Biochemist: The target is a type II toxin-antitoxin system HicA family toxin from Methanocalculus: MKLSPVKAEKIIKILEETGFSCIRQKGSHIIMKHPDGRSIVIPDHQGEDLGRGIVRSIIRQAGLTREDFVNMLSK

The starting antibody Fv, numbered sequentially along its heavy (H:) and light (L:) chains, is: VH: QVQLKESGPGLVAPSQSLSITCTVSGLSLTKPIDNWVRQPPGKGLEWLGMIDEFDDEDYNSTLKSRLSISKDNSKSQIFLKMNSLQTIDDARYYCVRVSDSSTYFRYWGQGTLVTVSA VL: QAVVTQESALTTSPGETVTLTCRSSTGAVTPFNYANWVQEKPDHLFTGLIGATSNRVPGVPARFSGSLIGDKAALTITGAQTEDEAIYFCALLQNDLEVFGGGTKLTVL

Predicted complex (target, then binder):
Amino acid sequence: MKLSPVKAEKIIKILEETGFSCIRQKGSHIIMKHPDGRSIVIPDHQGEDLGRGIVRSIIRQAGLTREDFVNMLSK
Amino acid sequence: QVQLKESGPGLVAPSQSLSITCTVSGLSLTKPIDNWVRQPPGKGLEWLGMIDEFDDEDYNSTLKSRLSISKDNSKSQIFLKMNSLQTIDDARYYCVRVSDSSTYFRYWGQGTLVTVSA
Amino acid sequence: QAVVTQESALTTSPGETVTLTCRSSTGAVTPFNYANWVQEKPDHLFTGLIGATSNRVPGVPARFSGSLIGDKAALTITGAQTEDEAIYFCALLQNDLEVFGGGTKLTVL
């Protein structure tokens, strides 16, 4: 399955299921942190899809496999 | 210890096609993103395109109609095909692999020189 | 269409701190441009230094750091060394495509 644009709120849900927690920041982005020290920044563009390049980068920083991501998108 | 090596034709006639193979050896990566980049003589870097672990491809918008990137994971090879070469395509062509779970252009081949002779 | 601009050349001395910058024609550089920094040394030797603005590639000396300063991505070398004389390229993700800057030639005298 090819990677497609995904809404920020969906990405946030997926990251929460992976163990990241939202630490809200002022401005146009959301910071999410994992207990192991990883930190990921998400654009806070409500209702807009994140481009494939940004989605790809977030998935890789989260350490998600292709299978994990696809399964989590279908929930 | 990851090593990338490009193998290409060296010399290409005008209007012909270029095919370059990148062979990866050493550490096996489970989520490679492979990029092609070129450097014309005496000039900077130009990104050509990529193929990721989902088999998605993205290409430089000005060159997209002439480019094709593919891979064969069983042989640890990535391929670049470029059609309709002209002398402006003279460059050293590099494959570049992004690390697992990262976003940096970590592993670079030594590049292969391609000259389009008139 | 987007242009990524770097200083063409900078000169520093051993032990000094130097900062290279990377500007986008489309606006301020943000974390979502995932700035990359790459070093080119003689004989076409390319080495990745930084990705996602500030993530140092393993094995890269700690004197190299990446950040956002104002509207630009920045590469800072704290305590420059003679072997740091090289050309440094940045790359920014813009509209799902990578765009390289023109490169900065750093001279260490």

Structural biologist: All structures and binding changes here are computed, not measured.

Biochemist: The backbone of H:Lys31 hydrogen-bonds to the target's Arg60. Does H:Lys31Tyr improve predicted binding?

Structural biologist: No, it is a regression. Tyrosine keeps that bond and adds contact with Thr65, so the contacts don't explain the loss.

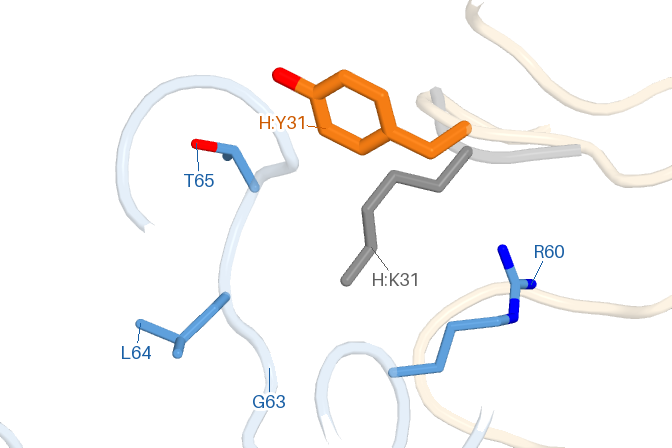
H:Lys31Tyr near Arg60 and Thr65, with the old side chain gray, the new one orange and target residues blue. These views use one predicted model apiece and draw its polar contacts as dashes; the text counts only contacts that most of the models share.

Biochemist: H:Asp56 touches Lys2, hydrogen-bonds to the Leu3 backbone and pairs with Arg52. True or false: H:Asp56Tyr costs predicted binding.

Structural biologist: True, a great deal. No reliable bound arrangement emerges, perhaps because the ring is too bulky beside the target's N-terminus.

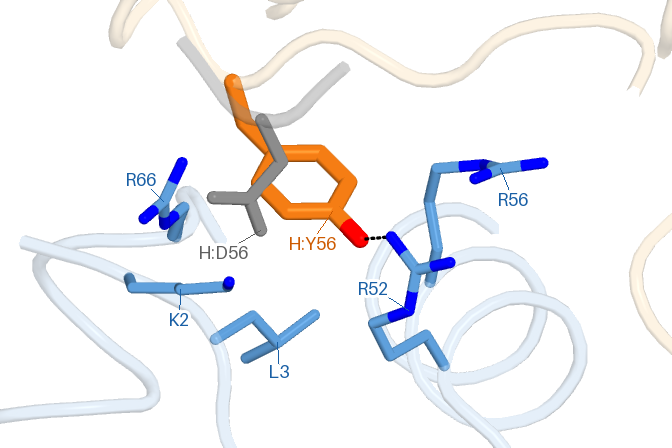
H:Asp56Tyr with Lys2, Leu3 and Arg52.

Biochemist: H:Ser99 bonds to Arg60 through its backbone, L:Tyr34 lies against Ile54 and Ser57, and L:Asp96 hydrogen-bonds to the backbone of Arg52 and Gly53. How does H:Ser99Tyr + L:Tyr34His + L:Asp96Thr stack up?

Structural biologist: Far behind in the prediction, with no dependable placement. Threonine may serve those backbone bonds poorly, but any of the three could be responsible.

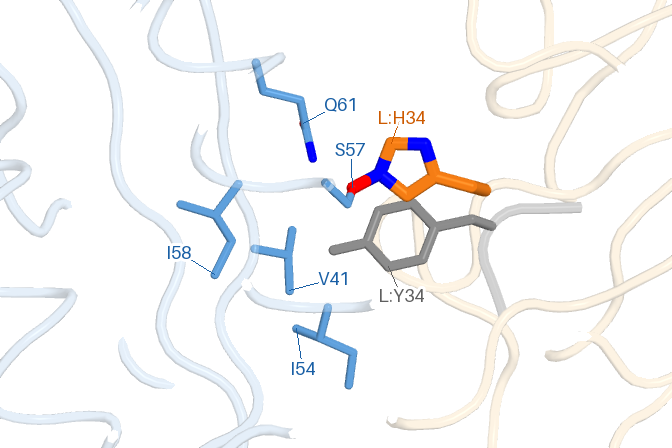
L:Tyr34His with Ile54, Ser57 and Gln61.

Biochemist: Back at the aspartate contacting Lys2, Leu3 and Arg52, how is predicted binding affected by H:Asp56Gln?

Structural biologist: Positively, making this the best design so far. Glutamine rests against Arg52, giving up the salt bridge and the other contacts, while H:Phe54 gains Ile59. Better neighboring packing may compensate; a charge seems unnecessary here.

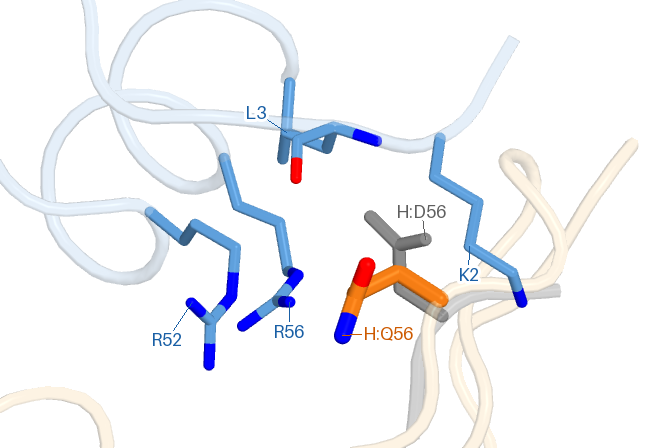
H:Asp56Gln with Lys2, Leu3 and Arg52.

Biochemist: H:Asp55 bonds to Lys2 and Arg66, the H:Ser102 backbone bonds to Arg60, and L:Phe32 covers His29, Val41, Ile42, Pro43 and Ile54. Is H:Asp55Glu + H:Ser102Trp + L:Phe32Asp a predicted improvement?

Structural biologist: No, a large regression, and the complex becomes uncertain. A carboxylate on that mostly hydrophobic patch is one plausible cause, since burying charge is costly.

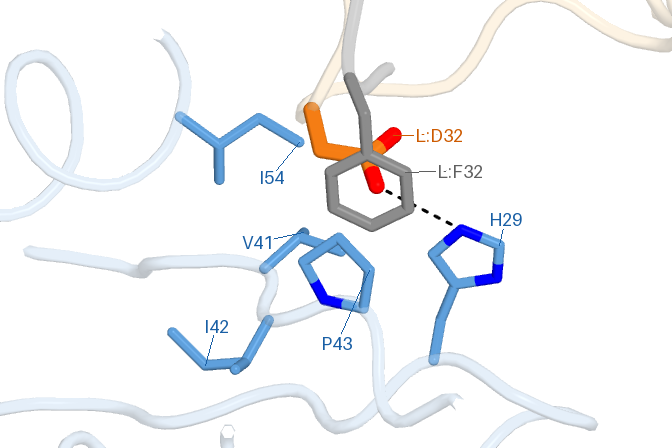
L:Phe32Asp with His29, Val41, Ile42, Pro43 and Ile54.

Biochemist: H:Glu53 pairs with Arg60, H:Asp58 with Arg52 and Arg56, and H:Phe54 contacts Leu3, Ile59, Arg66 and Phe69. True or false: H:Glu53Thr + H:Phe54Leu + H:Asp58Thr weakens modelled binding.

Structural biologist: True, severely, and no trustworthy docking results. Removing two acids that face arginines probably hurts, though the lost ring may contribute.

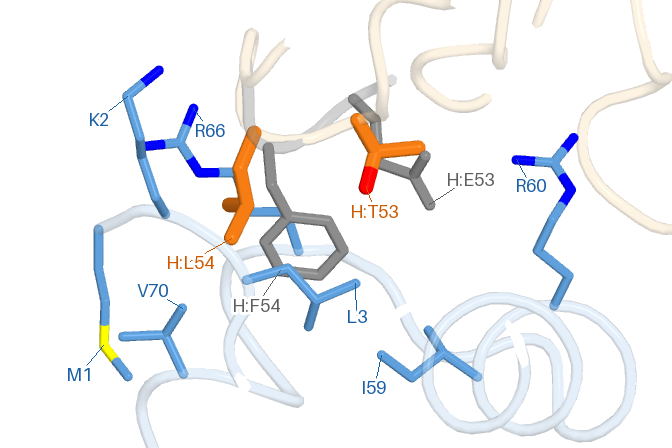
H:Phe54Leu + H:Glu53Thr, overlaid on the earlier complex, with Leu3, Ile59, Arg60 and Arg66.

Biochemist: H:Ile33 lies against Arg56 and Arg60, H:Phe54 sits by Ile59 and Arg66, and L:Asp96 holds the Arg52 and Gly53 backbone. Where does H:Ile33Val + H:Phe54Tyr + L:Asp96Glu stand against the best design so far?

Structural biologist: It is predicted to fall far behind. Valine only grazes Arg60, tyrosine trades hydrophobic contacts for a bond to the Arg66 backbone, and glutamate keeps the aspartate's contacts. Lost packing at H:33 is a suspect, but isn't isolated.

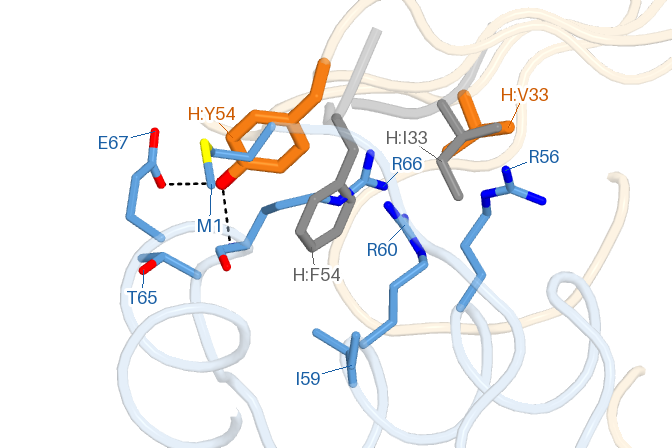
H:Phe54Tyr + H:Ile33Val with Arg56, Ile59, Arg60 and Arg66.

Biochemist: H:Asp100, in CDR-H3, just brushes Arg60. What does H:Asp100Asn do to predicted binding?

Structural biologist: It lowers it. The residue gains a backbone hydrogen bond to Arg60, so the contacts offer no clear reason.

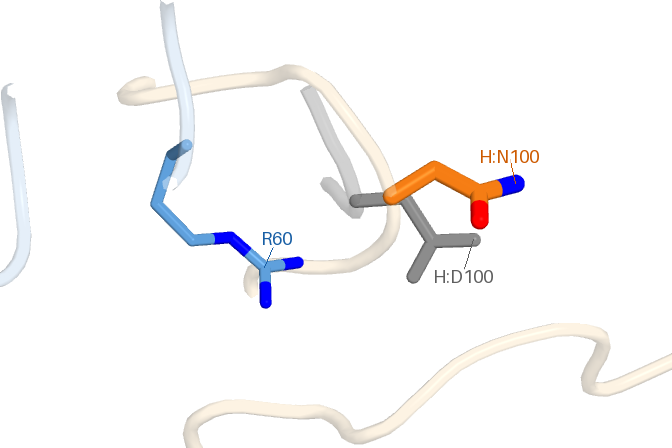
H:Asp100Asn beside Arg60.

Biochemist: In CDR-H2, H:Glu53 pairs with Arg60 and H:Asp58 with Arg52 and Arg56, while H:Phe54 contacts Leu3, Ile59, Arg66 and Phe69. Does H:Glu53Asp + H:Phe54Tyr + H:Asp58Glu improve modelled binding?

Structural biologist: Yes, and all three carry forward. H:Asp53 bridges Arg60 and Arg66, H:Glu58 keeps both partners, and H:Tyr54 bonds to the Arg66 backbone. H:Asp52 and H:Gln56 also engage Arg66, and the glutamine bonds to the Leu3 backbone. This polar network may outweigh lost CDR-H3 contacts, although much of it also appears in the earlier H:Tyr54 variant.

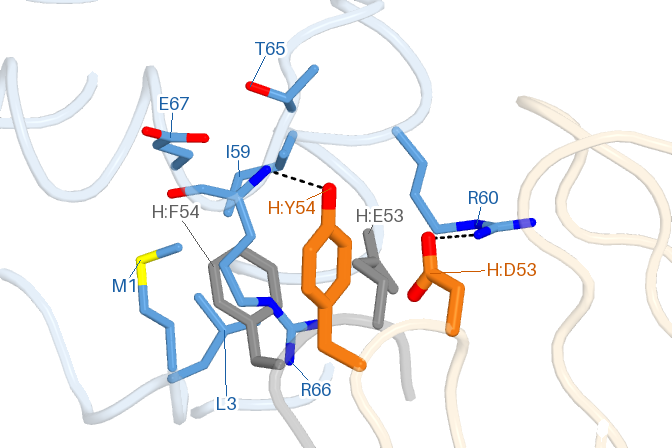
H:Phe54Tyr + H:Glu53Asp with Arg60, Arg66 and Glu67.

Biochemist: H:Tyr54 now holds Arg66, L:Phe32 covers the patch around Val41, and L:Tyr34 touches Ile54 and Ser57. True or false: H:Tyr54Gln + L:Phe32Met + L:Tyr34Leu sacrifices predicted binding.

Structural biologist: True. Glutamine touches Arg66 without the hydrogen bond, methionine loses His29, and leucine loses Ser57. Both H:Asp53 salt bridges also disappear, suggesting a loosened arginine network.

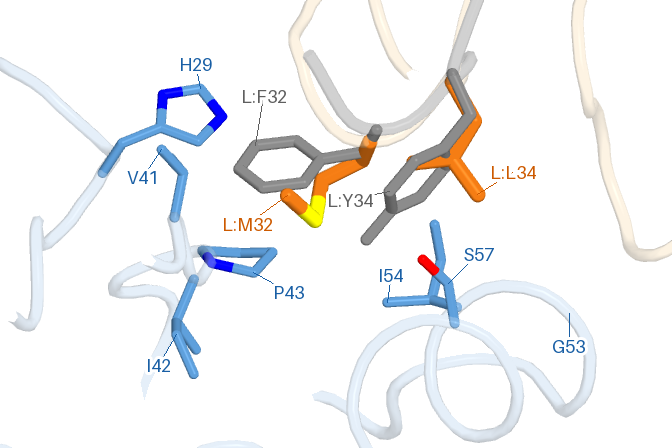
L:Phe32Met + L:Tyr34Leu with His29, Val41, Ile54 and Ser57.

Biochemist: H:Ile33 rests on Arg56 and Arg60, H:Ser101 skims Arg60 and Gln61, and L:Leu93 meets Gly53. How does H:Ile33Ser + H:Ser101Leu + L:Leu93Ile compare?

Structural biologist: Its predicted binding is far behind. Serine hydrogen-bonds to Arg60 but loses the packing, H:Leu101 hardly reaches Gln61, and L:Ile93 makes no lasting contact. Both variants that shrink H:Ile33 fare badly, hinting that its bulk supports the arginines, though each carries other substitutions.

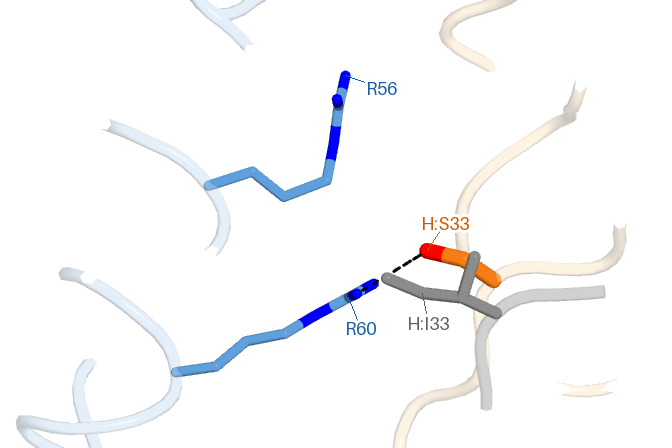
H:Ile33Ser with Arg56 and Arg60.

Biochemist: H:Tyr54 bonds to Arg66, L:Phe32 covers its hydrophobic patch, and L:Asp96 now adds an Arg52 salt bridge to its backbone bonds. How is computed binding affected by H:Tyr54Asn + L:Phe32Trp + L:Asp96Arg?

Structural biologist: Very negatively, with no settled binding geometry. Arginine facing Arg52 should repel, though the changes to the two rings could also matter.

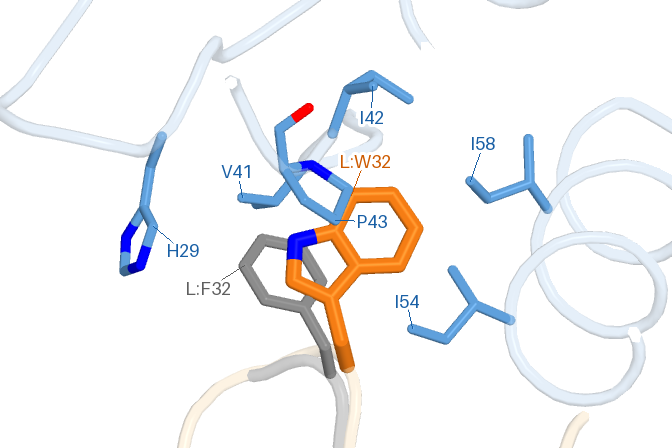
L:Phe32Trp, overlaid on the earlier complex, with His29, Val41, Pro43 and Ile54.

Biochemist: H:Glu58 pairs with Arg52 and Arg56, while H:Ser99 and H:Ser101 lightly touch Arg60. Does H:Glu58Met + H:Ser99Ala + H:Ser101Glu represent a predicted improvement?

Structural biologist: No, a regression. Methionine lies against Arg52 but cannot form salt bridges, the likeliest cause. The other two remain peripheral, so the new glutamate apparently provides no replacement.

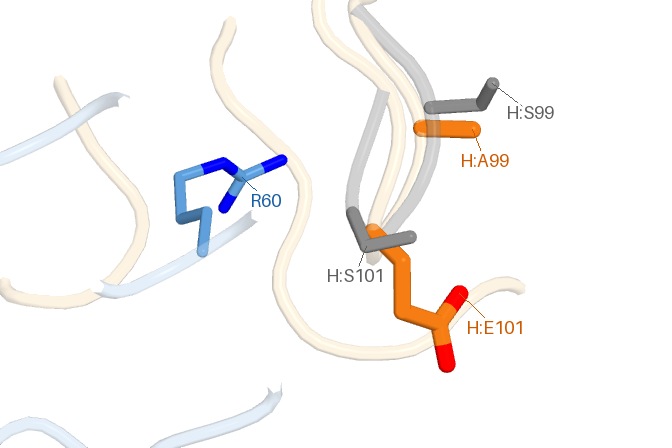
H:Ser101Glu + H:Ser99Ala near Arg60.

Biochemist: L:Phe32 contacts His29, Val41, Ile42, Pro43 and Ile54. True or false: L:Phe32Leu costs predicted binding.

Structural biologist: False; binding is roughly retained. Leucine keeps all those partners but Ile42, suggesting that the patch accepts a hydrophobe without a ring. With no clear gain, phenylalanine stays.

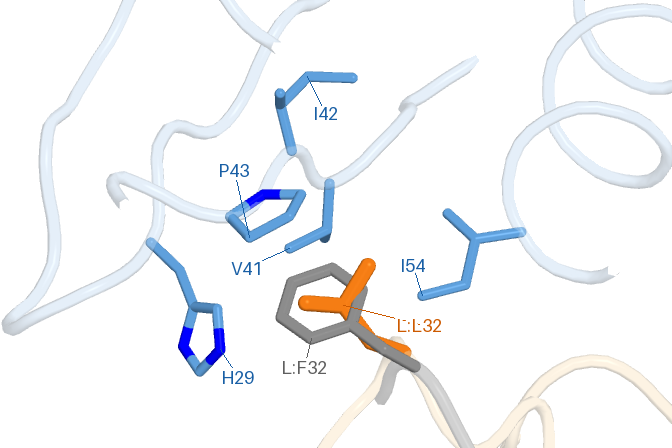
L:Phe32Leu with His29, Val41, Ile42, Pro43 and Ile54.

Biochemist: L:Asp96 touches Gly51, pairs with Arg52 and bonds to the backbone of Arg52 and Gly53. How does L:Asp96Arg alone stack up?

Structural biologist: Far behind, by prediction, with no credible complex. Backbone amides at the start of a helix suit a carboxylate, whereas arginine cannot accept their hydrogen bonds and probably repels Arg52. This substitution could by itself account for the earlier triple's loss.

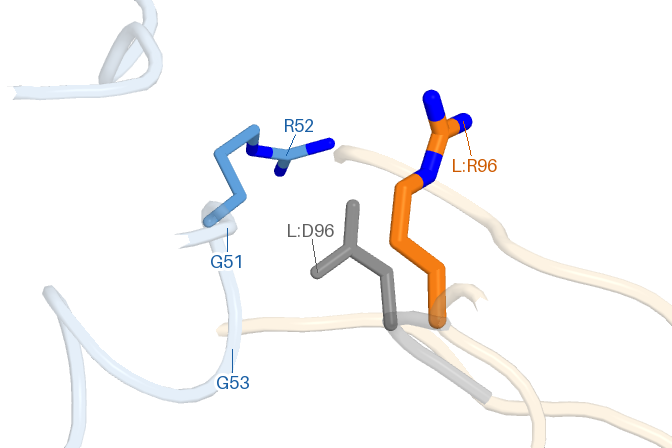
L:Asp96Arg with Gly51, Arg52 and Gly53.

Biochemist: H:Gln56 touches Lys2 and bonds to Leu3 and Arg66, H:Thr103 grazes Ser57, and L:Phe32 sits over Val41 and its neighbors. What happens to predicted binding with H:Gln56Leu + H:Thr103Lys + L:Phe32Thr?

Structural biologist: It drops sharply, and the placement is unresolved. Leucine lacks glutamine's hydrogen-bonding groups, lysine adds charge near a basic surface, and threonine offers less hydrophobic area. Any of these could contribute.

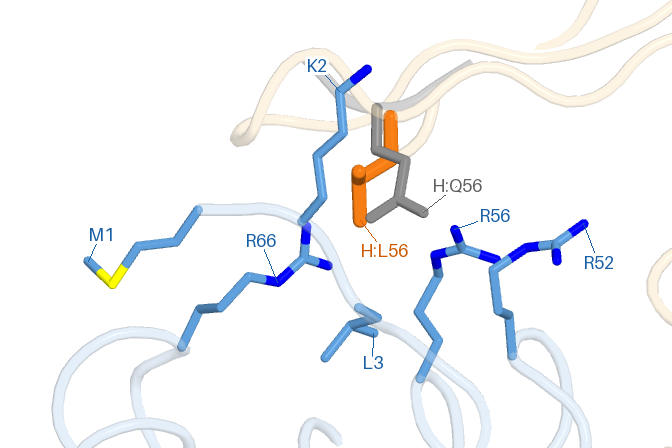
H:Gln56Leu, overlaid on the earlier complex, with Lys2, Leu3 and Arg66.

Biochemist: Taking only that glutamine, with its bonds to Leu3 and Arg66, does H:Gln56Lys improve modelled binding?

Structural biologist: No, it is a large regression without a convincing bound structure. A positive charge among Lys2, Arg52 and Arg66 is probably repelled.

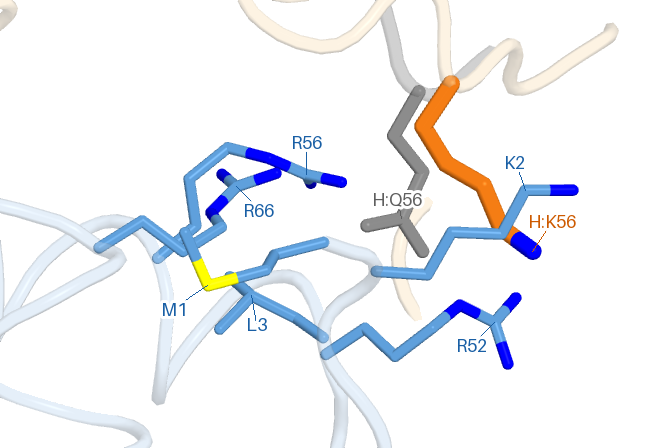
H:Gln56Lys, overlaid on the earlier complex, with Lys2, Arg52 and Arg66.

Biochemist: H:Asp100 now bonds to Arg60 through its backbone, H:Ser101 skims Arg60 and Gln61, and L:Thr30 has no stable contact. True or false: H:Asp100Gly + H:Ser101Pro + L:Thr30Ala loses predicted binding.

Structural biologist: False; it gains, and all three are kept. Glycine preserves the backbone bond, while proline and alanine make only glancing contacts, the latter with His29. L:Tyr34 exchanges Ile54 for a hydrogen bond to Gln61, and H:Asp53 loses Arg66. Glycine and proline may favor a suitable loop shape, but no single substitution can be credited.

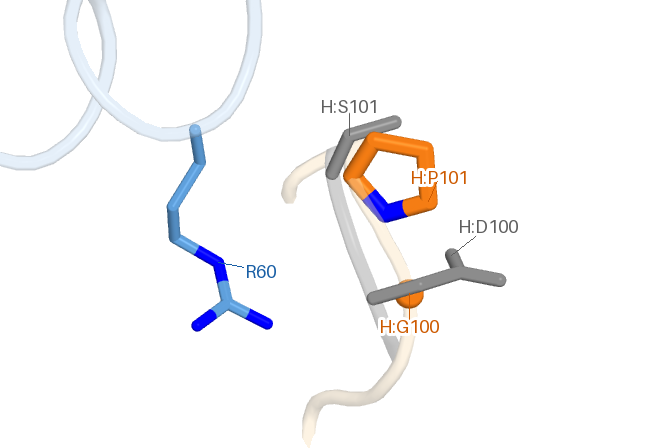
H:Ser101Pro + H:Asp100Gly near Arg60.

Biochemist: Which design comes out best overall?

Structural biologist: That one, predicted to bind far better than the start, with a confidently modelled interface. It carries H:Glu53Asp + H:Phe54Tyr + H:Asp56Gln + H:Asp58Glu + H:Asp100Gly + H:Ser101Pro + L:Thr30Ala: VH: QVQLKESGPGLVAPSQSLSITCTVSGLSLTKPIDNWVRQPPGKGLEWLGMIDDYDQEEYNSTLKSRLSISKDNSKSQIFLKMNSLQTIDDARYYCVRVSGPSTYFRYWGQGTLVTVSA VL: QAVVTQESALTTSPGETVTLTCRSSTGAVAPFNYANWVQEKPDHLFTGLIGATSNRVPGVPARFSGSLIGDKAALTITGAQTEDEAIYFCALLQNDLEVFGGGTKLTVL

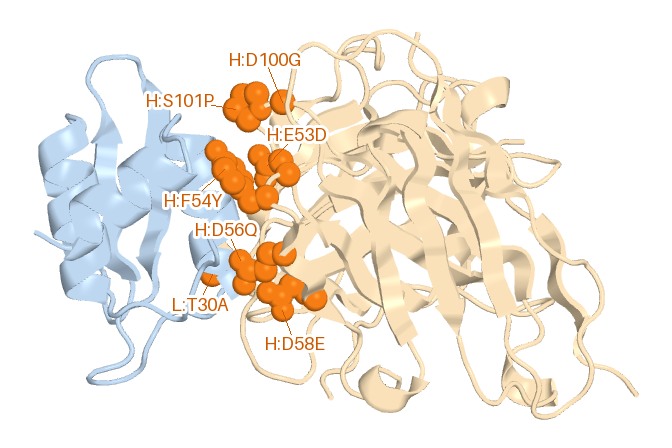
The final complex, with the target pale blue, the binder pale orange and substituted side chains as orange spheres.

Biochemist: So what does this target want from a binder?

Structural biologist: The predictions favor well-placed acids facing its helical arginines: H:Asp52 for Arg56 and Arg66, H:Asp53 for Arg60, H:Glu58 for Arg52 and Arg56, and L:Asp96 for Arg52 and the adjoining backbone. Among these, they favor neutral hydrogen bonders, with H:Gln56 at Leu3 and Arg66, H:Tyr54 at Arg66 and Glu67, and L:Tyr34 at Gln61.

They also favor nonpolar support: H:Ile33 against Arg56 and Arg60, L:Leu93 against Gly53 and Ile54, and phenylalanine or leucine at L:32 over Val41 and Pro43. CDR-H3 meets Arg60 mainly through its backbone, where glycine followed by proline fits.

The clearest things to avoid are positive charge at H:56 or L:96 and a bulky ring at H:56. Less certainly, because those substitutions come in groups, the predictions disfavor removing the CDR-H2 acids that pair with arginines, shrinking H:Ile33, or putting a small polar residue at L:32.